The binder covers a mixed patch on a cobalamin B12-binding domain-containing protein from Micromonospora: a largely nonpolar stretch of helix and strand, bordered by loops bearing basic side chains. All structures and binding outcomes here come from computation, and none from measurement.

The target sequence is MRVLLVAIDERRDRVALDALAAALAEDGIASLHLGAGLQPATLVDAVGRSRPTVVAVWSHSRHGRGPQILGTLAHVSGCRPTVVIAGKGWPPQTTPTAGMLGPCLGLADTVATVANLI

The starting minibinder, with 85 residues, is MDPEYVAVDWFFDSFDAIKEAKTREEAKKAVYEIRDKQLKLTDDPRVKKFIKKQTKLVEKAGFTQEAFKKELKKDLIKFVIKLLN

Co-folded model of the target and the binder:
């Protein structure tokens, strides 16, 4: 699967991710919705097995586990997906590191960003 | 507060209330309390209309978990797509 979707919050971000998956599917882009609450080892395994081009991470709040998820993705060996950060939970001054894009604030710009990478 | 998340919170709080209720009357009381709470958190008429309409659907379904797993979840996702566009 070329696109993996990760939600930070189990309720708000999961529903936003459901919306994103539907919007991507409307554009013919298949994605795997990993949900929220993933253990770091599980996320590493999913990336290693799927070898995705893109991992999109949705966060609505700065108080969530977003930074920990980004840290996990940065350390996946042998796999270099582009990480797209989305939602309002990323500080406006967030400077993406190499291999990161965003923050995308809404659905349309997240879809466009993902589409351009695959 | 972002209007889409008022609706999402309404959905999950209502579902949890029904799941945890020991009687239908307890579920009914909790769902109406959650409706009233969520209506106070937003001035967005689209969200207010959605919550009022969906609460009536919960009433018609008899305050069941099944309603939330099927039609109400589908309705929520469609509504959130509209608001995030």
């Amino acid at each position: 699967m070329r696109v993996l979707l990760v939600a930070i919050d189990e309720r708000r971000d999961r529903v936003a991710l459901d919306a994103l998956a539907a919007a991507l599917a409307e554009d013919g882009i298949a994605s795997l919705h990993l949900g929220a609450g993933l253990q770091p080892a599980t996320l590493v395994d999913a990336v290693g097995r799927s070898r995705p081009t893109v991992v999109a991470v949705w966060s609505h709040s700065r108080h969530g586990r977003g930074p920990q998820i980004l840290g996990t993705l940065a350390h996946v060996s042998g796999c270099r997906p582009t990480v797209v950060i989305a939602g309002k939970g990323w500080p406006p001054q967030t400077t993406p590191t190499a291999g990161m894009l965003g923050p995308c604030l809404g659905l349309a710009d997240t879809v466009a960003t993902v589409a351009n990478l695959i | 507060m972002d209007p889409e998340y008022v609706a999402v919170d309404w959905f999950f709080d209502s579902f949890d209330a029904i799941k945890e209720a020991k009687t239908r009357e307890e579920a009914k009381k909790a769902v109406y309390e959650i409706r009233d709470k969520q209506l106070k958190l937003t001035d967005d008429p689209r969200v207010k209309k959605f919550i009022k309409k969906q609460t009536k659907l919960v009433e018609k379904a008899g305050f069941t978990q099944e309603a939330f797993k099927k039609e109400l979840k589908k309705d929520l996702i469609k509504f959130v797509i509209k608001l995030l566009n």

The binder's first helix faces the target's R11, R12, V15 and H60, while its fourth lies against V15, A16, D18, A19, W58 and L107. Each variant is made from, and compared with, the working design, meaning the best so far. Edited positions always belong to the binder.

Is the variant with M to Y at position 1 and I to M at position 77 worth synthesizing for tighter binding? No, it is predicted to bind far worse. M1, in the opening loop, only grazes the target's R12, while I77 in helix 4 rests against its D18. The variant has no reliable docked arrangement, and neither edit can be blamed individually.

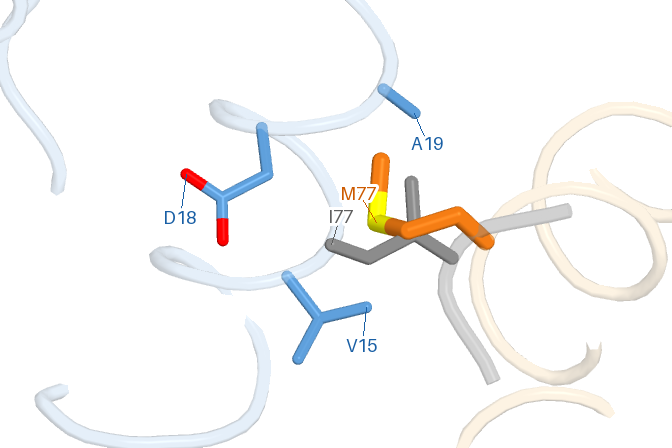
I to M at position 77 near V15, D18 and A19, with the old side chain gray, the new one orange and target residues blue. Each close-up shows one of several predicted models, with close polar atoms joined by dashes; the text follows the consensus of the predictions, so the two can differ.

Could D to W at position 9, with L to F at position 84, boost binding? No, predicted binding drops sharply. D9 in helix 1 forms a salt bridge with the target's R12, and L84 in helix 4 nestles against its A16, W58 and L107. No dependable complex emerges; lost charge, added bulk or both could be responsible.

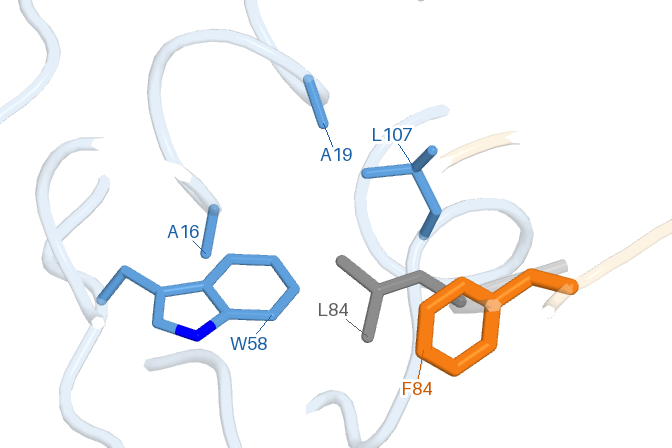
L to F at position 84, overlaid on the earlier pose, near the target's A16, W58 and L107.

True or false: I to K at position 81 would raise affinity. False; predicted affinity falls. I81 in helix 4 touches the target's A19 and L107. Lysine keeps those contacts, reaches A23 and pairs with E26, but the binder's D13 loses its salt bridge to R11. A charged side chain may be a poor match for these nonpolar neighbors.

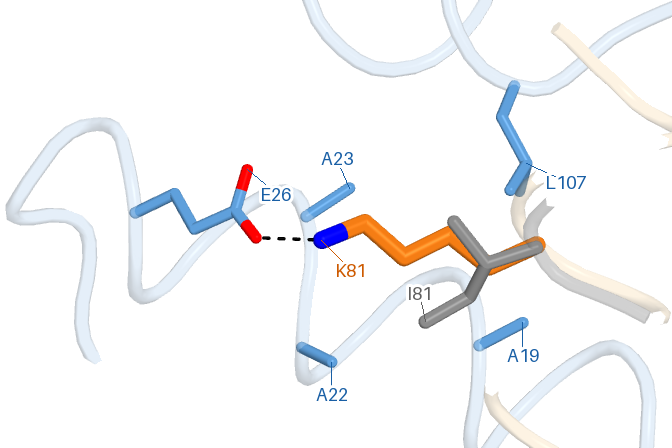
I to K at position 81 beside the target's A19, A23, E26 and L107.

Is this binder improved by Y to D at position 5? It appears not; modelled binding is much worse. Y5 in helix 1 lies against the target's R12 and H60. Aspartate forms a salt bridge with R12 but leaves H60, and the binder's L84 loses touch with A16. The new charge pair apparently cannot make up for the ring.

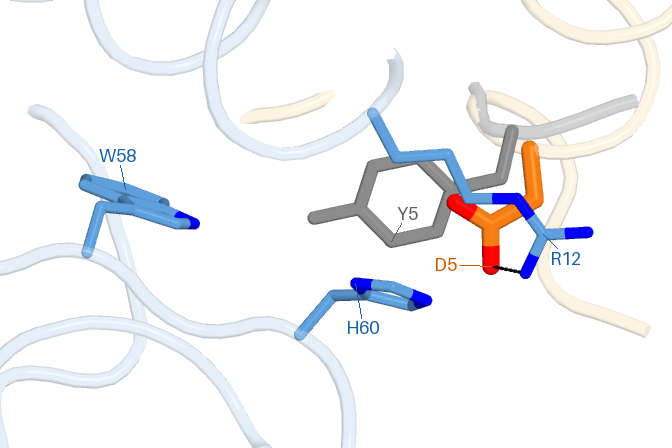
Y to D at position 5 beside the target's R12, W58 and H60.

Would Y to R at position 5, with D to N at position 13, be worth making? No, much weaker binding is expected, and the binder's placement becomes uncertain. The edits remove both the ring beside the target's R12 and H60 and the helix 1 charge that pairs with R11. Making this face more positive plausibly suits those arginines badly.

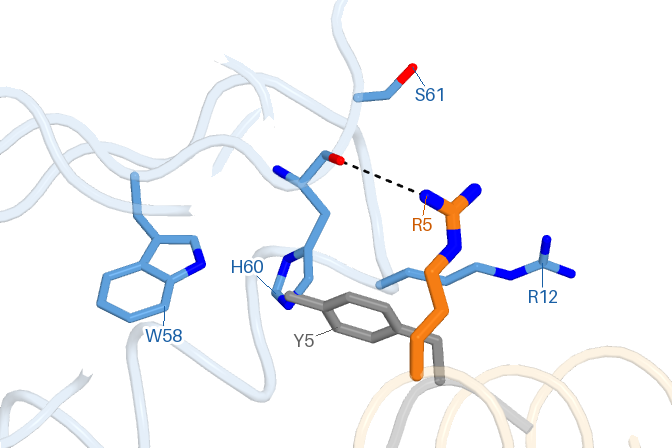
Y to R at position 5 near the target's R12, W58 and H60.

Could Y to F at position 5 strengthen binding? No, the prediction is far worse, with no trustworthy pose. Phenylalanine retains the ring that meets the target's R12 and H60 and lacks only the hydroxyl. Since Y5 shows no hydrogen bond to the target, the contacts leave this result unexplained.

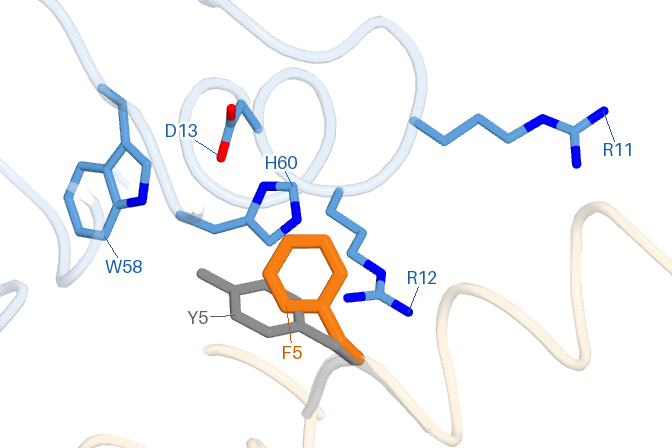
Y to F at position 5, overlaid on the earlier pose, near the target's R12 and H60.

True or false: E to Y at position 4 would increase affinity. False; computed affinity stays about level. E4 in helix 1 has no consistent target contact. Tyrosine lies against the target's R12, A16 and H60 and hydrogen bonds to the backbone of R12 and A16. The binder's D2 and N85 also gain hydrogen bonds, yet these additions bring no clear benefit, and the edit is not kept.

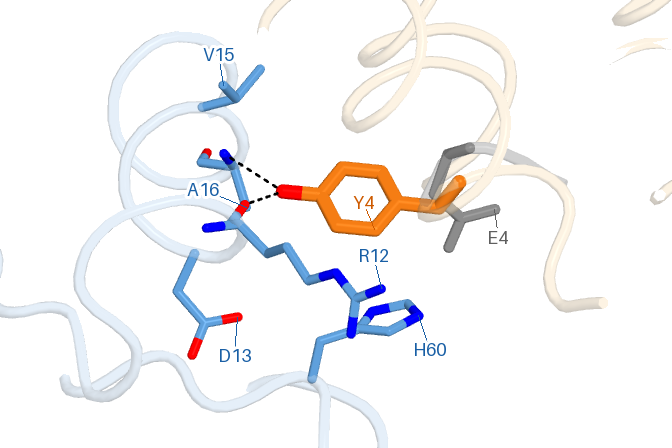
E to Y at position 4 among the target's R12, A16 and H60.

Does Y to E at position 5 improve the binder? It appears not; predicted binding worsens greatly, and no convincing complex forms. Glutamate could in principle pair with the target's R12, but it probably cannot replace the tyrosine's broad contact with R12 and H60.

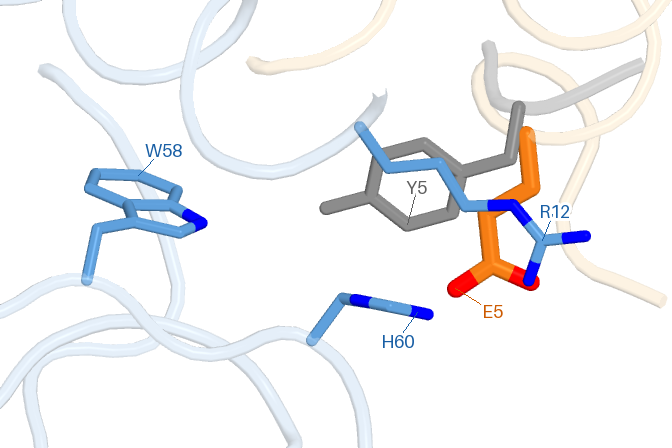
Y to E at position 5 near the target's R12, W58 and H60.

Is D to S at position 9, with V to N at position 80, worth synthesizing? No, this variant is expected to bind far worse and has no settled pose. Serine cannot form D9's salt bridge with the target's R12, and asparagine puts a polar amide where V80 in helix 4 meets the target's V15. Either could be costly.

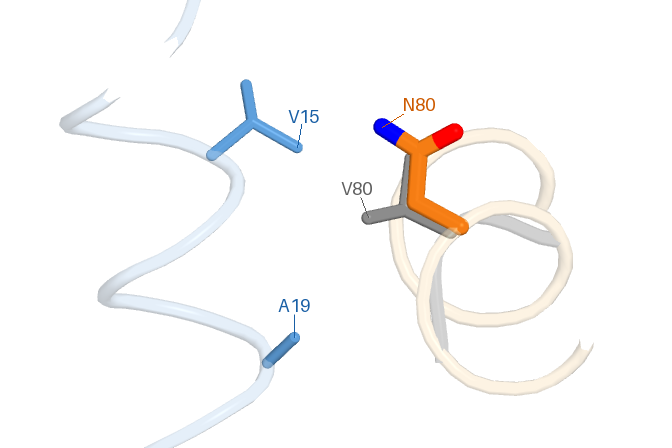
V to N at position 80, overlaid on the earlier pose, near the target's V15 and A19.

Could V to T at position 8 tighten binding? No, modelled binding weakens greatly. V8 in helix 1 touches the target's R12 and V15, whereas threonine touches only V15. The side chains are similar in shape, so the cost may come from placing a hydroxyl against a nonpolar surface.

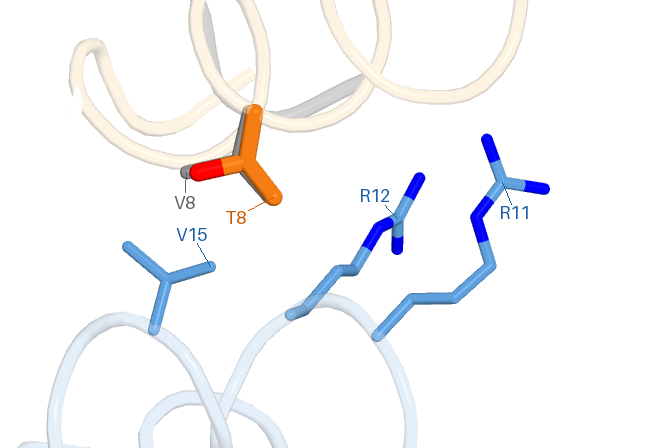
V to T at position 8 beside the target's R11, R12 and V15.

True or false: Y to Q at position 5 would boost affinity. False; predicted affinity falls steeply, leaving no credible docking. Glutamine offers hydrogen bonding but no aromatic face for the target's R12 and H60. In this working design, every replacement tried for Y5 fares badly, suggesting a need for tyrosine itself.

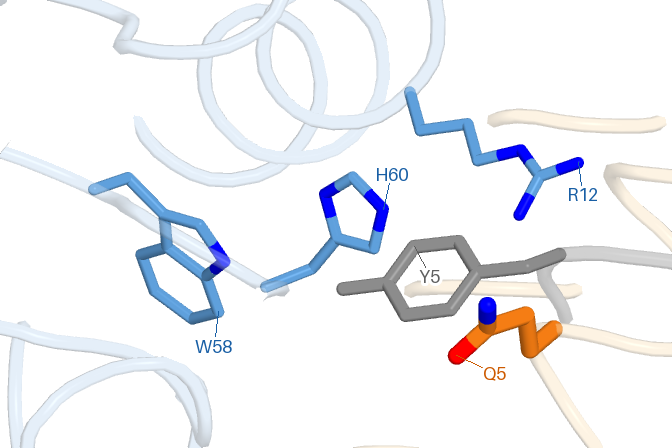
Y to Q at position 5 near the target's R12, W58 and H60.

Is the binder improved by D to E at position 9? It appears not; the computed result is far worse, without a reliable pose. Glutamate preserves the charge that pairs with the target's R12 and adds just a methylene. The contacts do not explain so large a loss, though this interface may simply be easy to upset.

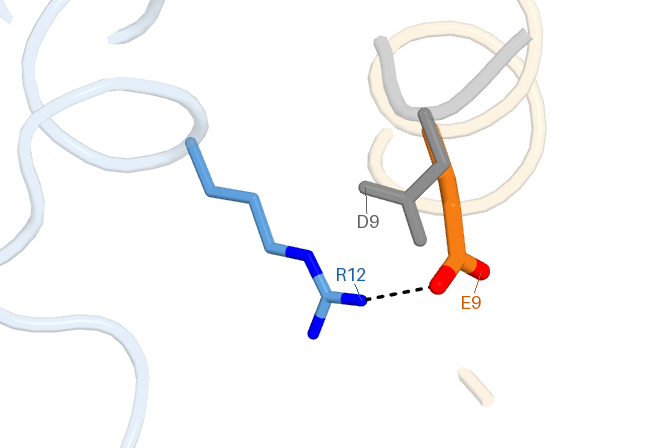
D to E at position 9 beside the target's R12.

Does L to V at position 84 merit synthesis? No, it is predicted to bind much worse. Leucine reaches the target's A16, W58 and L107, while the shorter valine keeps only L107 and loses the backbone hydrogen bond to it. The binder shifts, separating its D2 from K88, Y5 from R12 and V8 from V15, and the new contacts evidently do not compensate. Leucine's reach probably helps seat the whole binder.

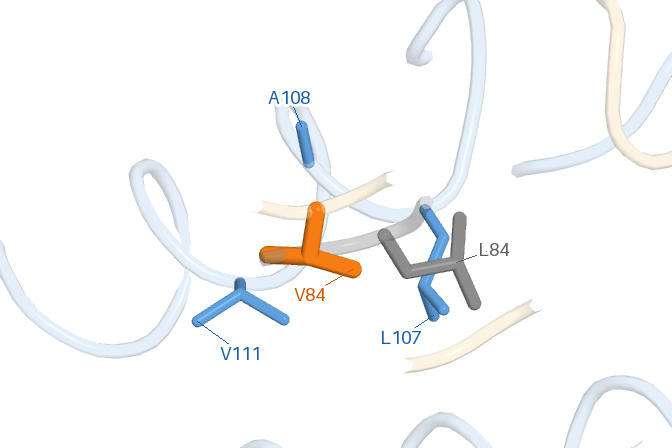
L to V at position 84, with the old binder overlaid on the new pose, near the target's L107, A108 and V111.

Could E to Y at position 4, with Y to D at position 5, boost binding? Yes, predicted binding improves, and this becomes the working design. Y4 hydrogen bonds to the target's backbone at R12 and A16 and rests on H60, while D5 forms a salt bridge with R12. The binder's D2 gains a hydrogen bond to H60, though its D13 parts from R11.

Alone, the first edit is neutral in the predictions and the second very harmful. Together, Y4 seems to take over the ring's contact with H60, freeing position 5 to supply a charge.

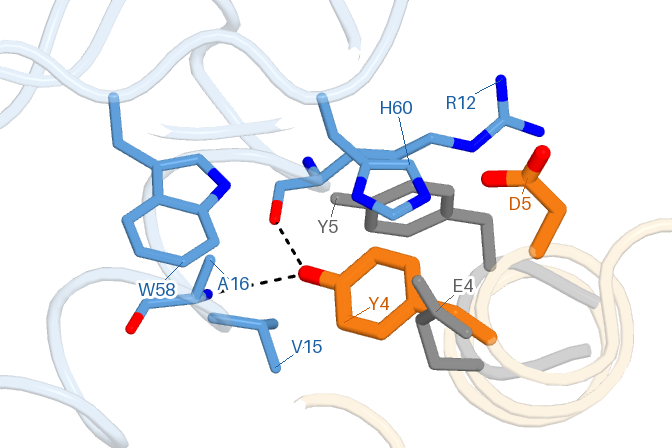
E to Y at position 4 and Y to D at position 5 near the target's R12, A16 and H60.

True or false: D to E at position 9, with I to V at position 77, would raise affinity. False; modelled affinity holds roughly steady, so neither edit is kept. E9 maintains the salt bridge with the target's R12, V77 touches both D18 and A19, and the binder's K73 pairs with D18. Glutamate is tolerated here, perhaps because the interface is now sturdier, although the accompanying edit could also matter.

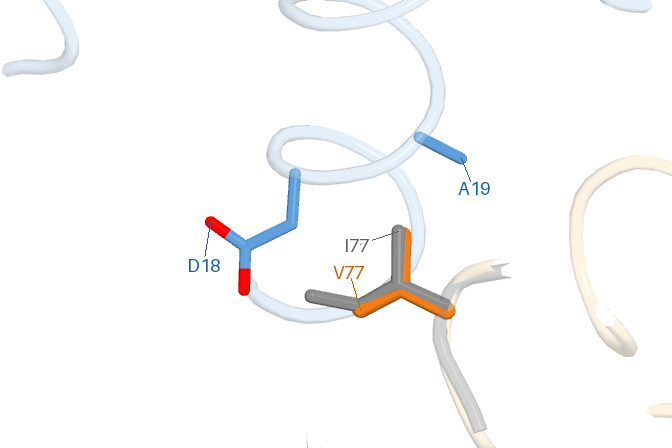
I to V at position 77 beside the target's D18 and A19.

Is the binder improved by F to I at position 12? It appears so; predicted binding is better, and the edit is carried forward. F12 in helix 1 touches the target's R11 and V15, but isoleucine touches only R11. The binder's D9 gains a salt bridge to R11 as its D16 loses one, and its D2 and Y4 settle against H60 and A16, respectively. Removing the bulky ring may let the helix sit more snugly.

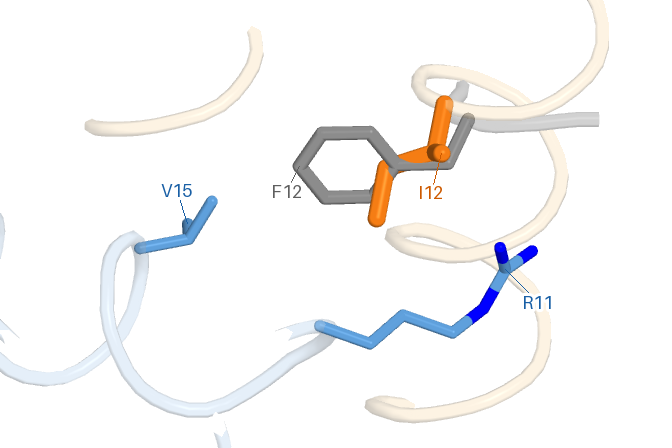
F to I at position 12 beside the target's R11 and V15.

Is Y to H at position 4 worth making for tighter binding? No, far weaker binding is expected, with no dependable pose. Y4 lies against the target's R12, A16 and H60 and hydrogen bonds to the backbone of R12 and A16. Histidine is shorter and lacks the hydroxyl, so it probably cannot span that site.

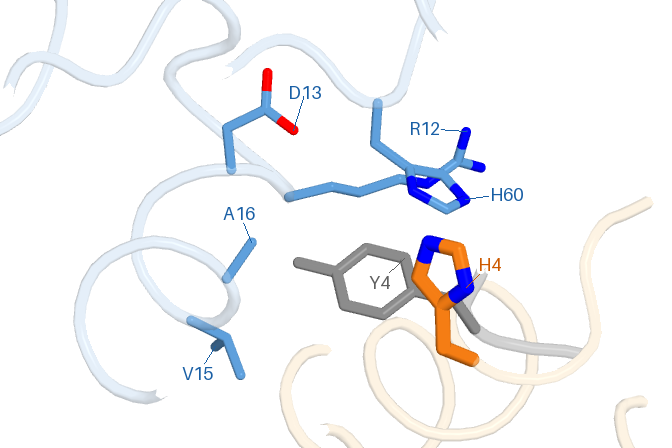
Y to H at position 4, overlaid on the earlier pose, near the target's R12, A16 and H60.

Could N to W at position 85 strengthen binding? Yes, computed binding improves, and the edit joins the working design. N85, in the binder's terminal loop, hydrogen bonds to the target's backbone at L107 and A108. Tryptophan instead lies against those residues, and the binder's I77 gains contact with A19. Covering this nonpolar surface is plausibly worth more than hydrogen bonds that compete with water.

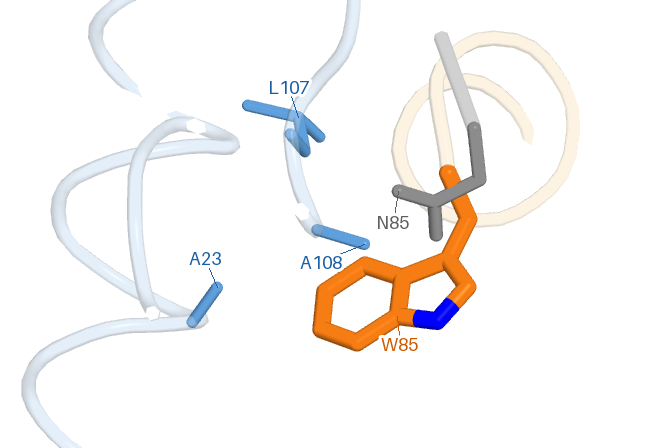
N to W at position 85 near the target's A23, L107 and A108.

True or false: I to D at position 12 would boost affinity. False; predicted affinity is about unchanged, and isoleucine stays. I12 rests on the target's R11, which aspartate only brushes, forming no salt bridge despite the opposite charge. The binder's D5 also loses its packing against R12. This fits the idea that shedding phenylalanine's bulk matters more than isoleucine's own contact.

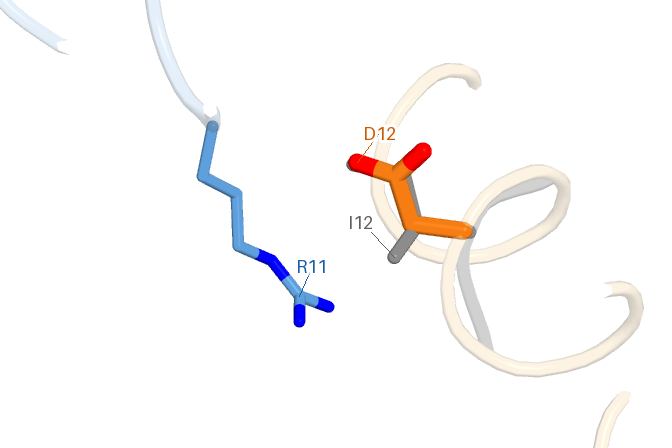
I to D at position 12 beside the target's R11.

The best design overall carries E to Y at position 4, Y to D at position 5, F to I at position 12 and N to W at position 85. It is predicted to bind far better than the start, with a confidently modelled interface.

Its sequence is MDPYDVAVDWFIDSFDAIKEAKTREEAKKAVYEIRDKQLKLTDDPRVKKFIKKQTKLVEKAGFTQEAFKKELKKDLIKFVIKLLW

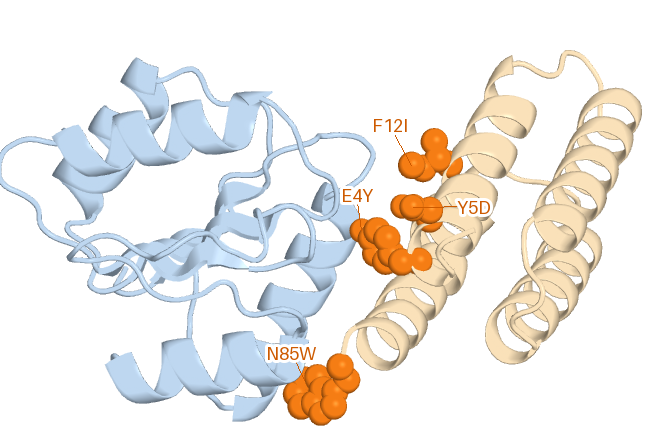
The final complex, with the target pale blue, the binder pale orange and side chains that differ from the start as orange spheres.

For this target, the predictions favor an acidic face on the binder's first helix, with D5, D9 and D13 meeting the target's R11 and R12, and nearby D2 meeting H60 and K88. They favor tyrosine at position 4, reaching H60 and the target's backbone, with aspartate at position 5 helping only in its company. Position 8 does better with valine than threonine beside the target's V15, and position 12 with something smaller than phenylalanine.

On the fourth helix, the favored design sets nonpolar L76, I77, V80 and I81 against the target's V15, D18, A19 and L107. L84 reaches the target's A16, W58 and L107, and W85 covers L107 and A108. The predictions argue against leaving both positions 4 and 5 without tyrosine, shortening L84, or placing polar side chains at positions 8 and 81, even when a new salt bridge results.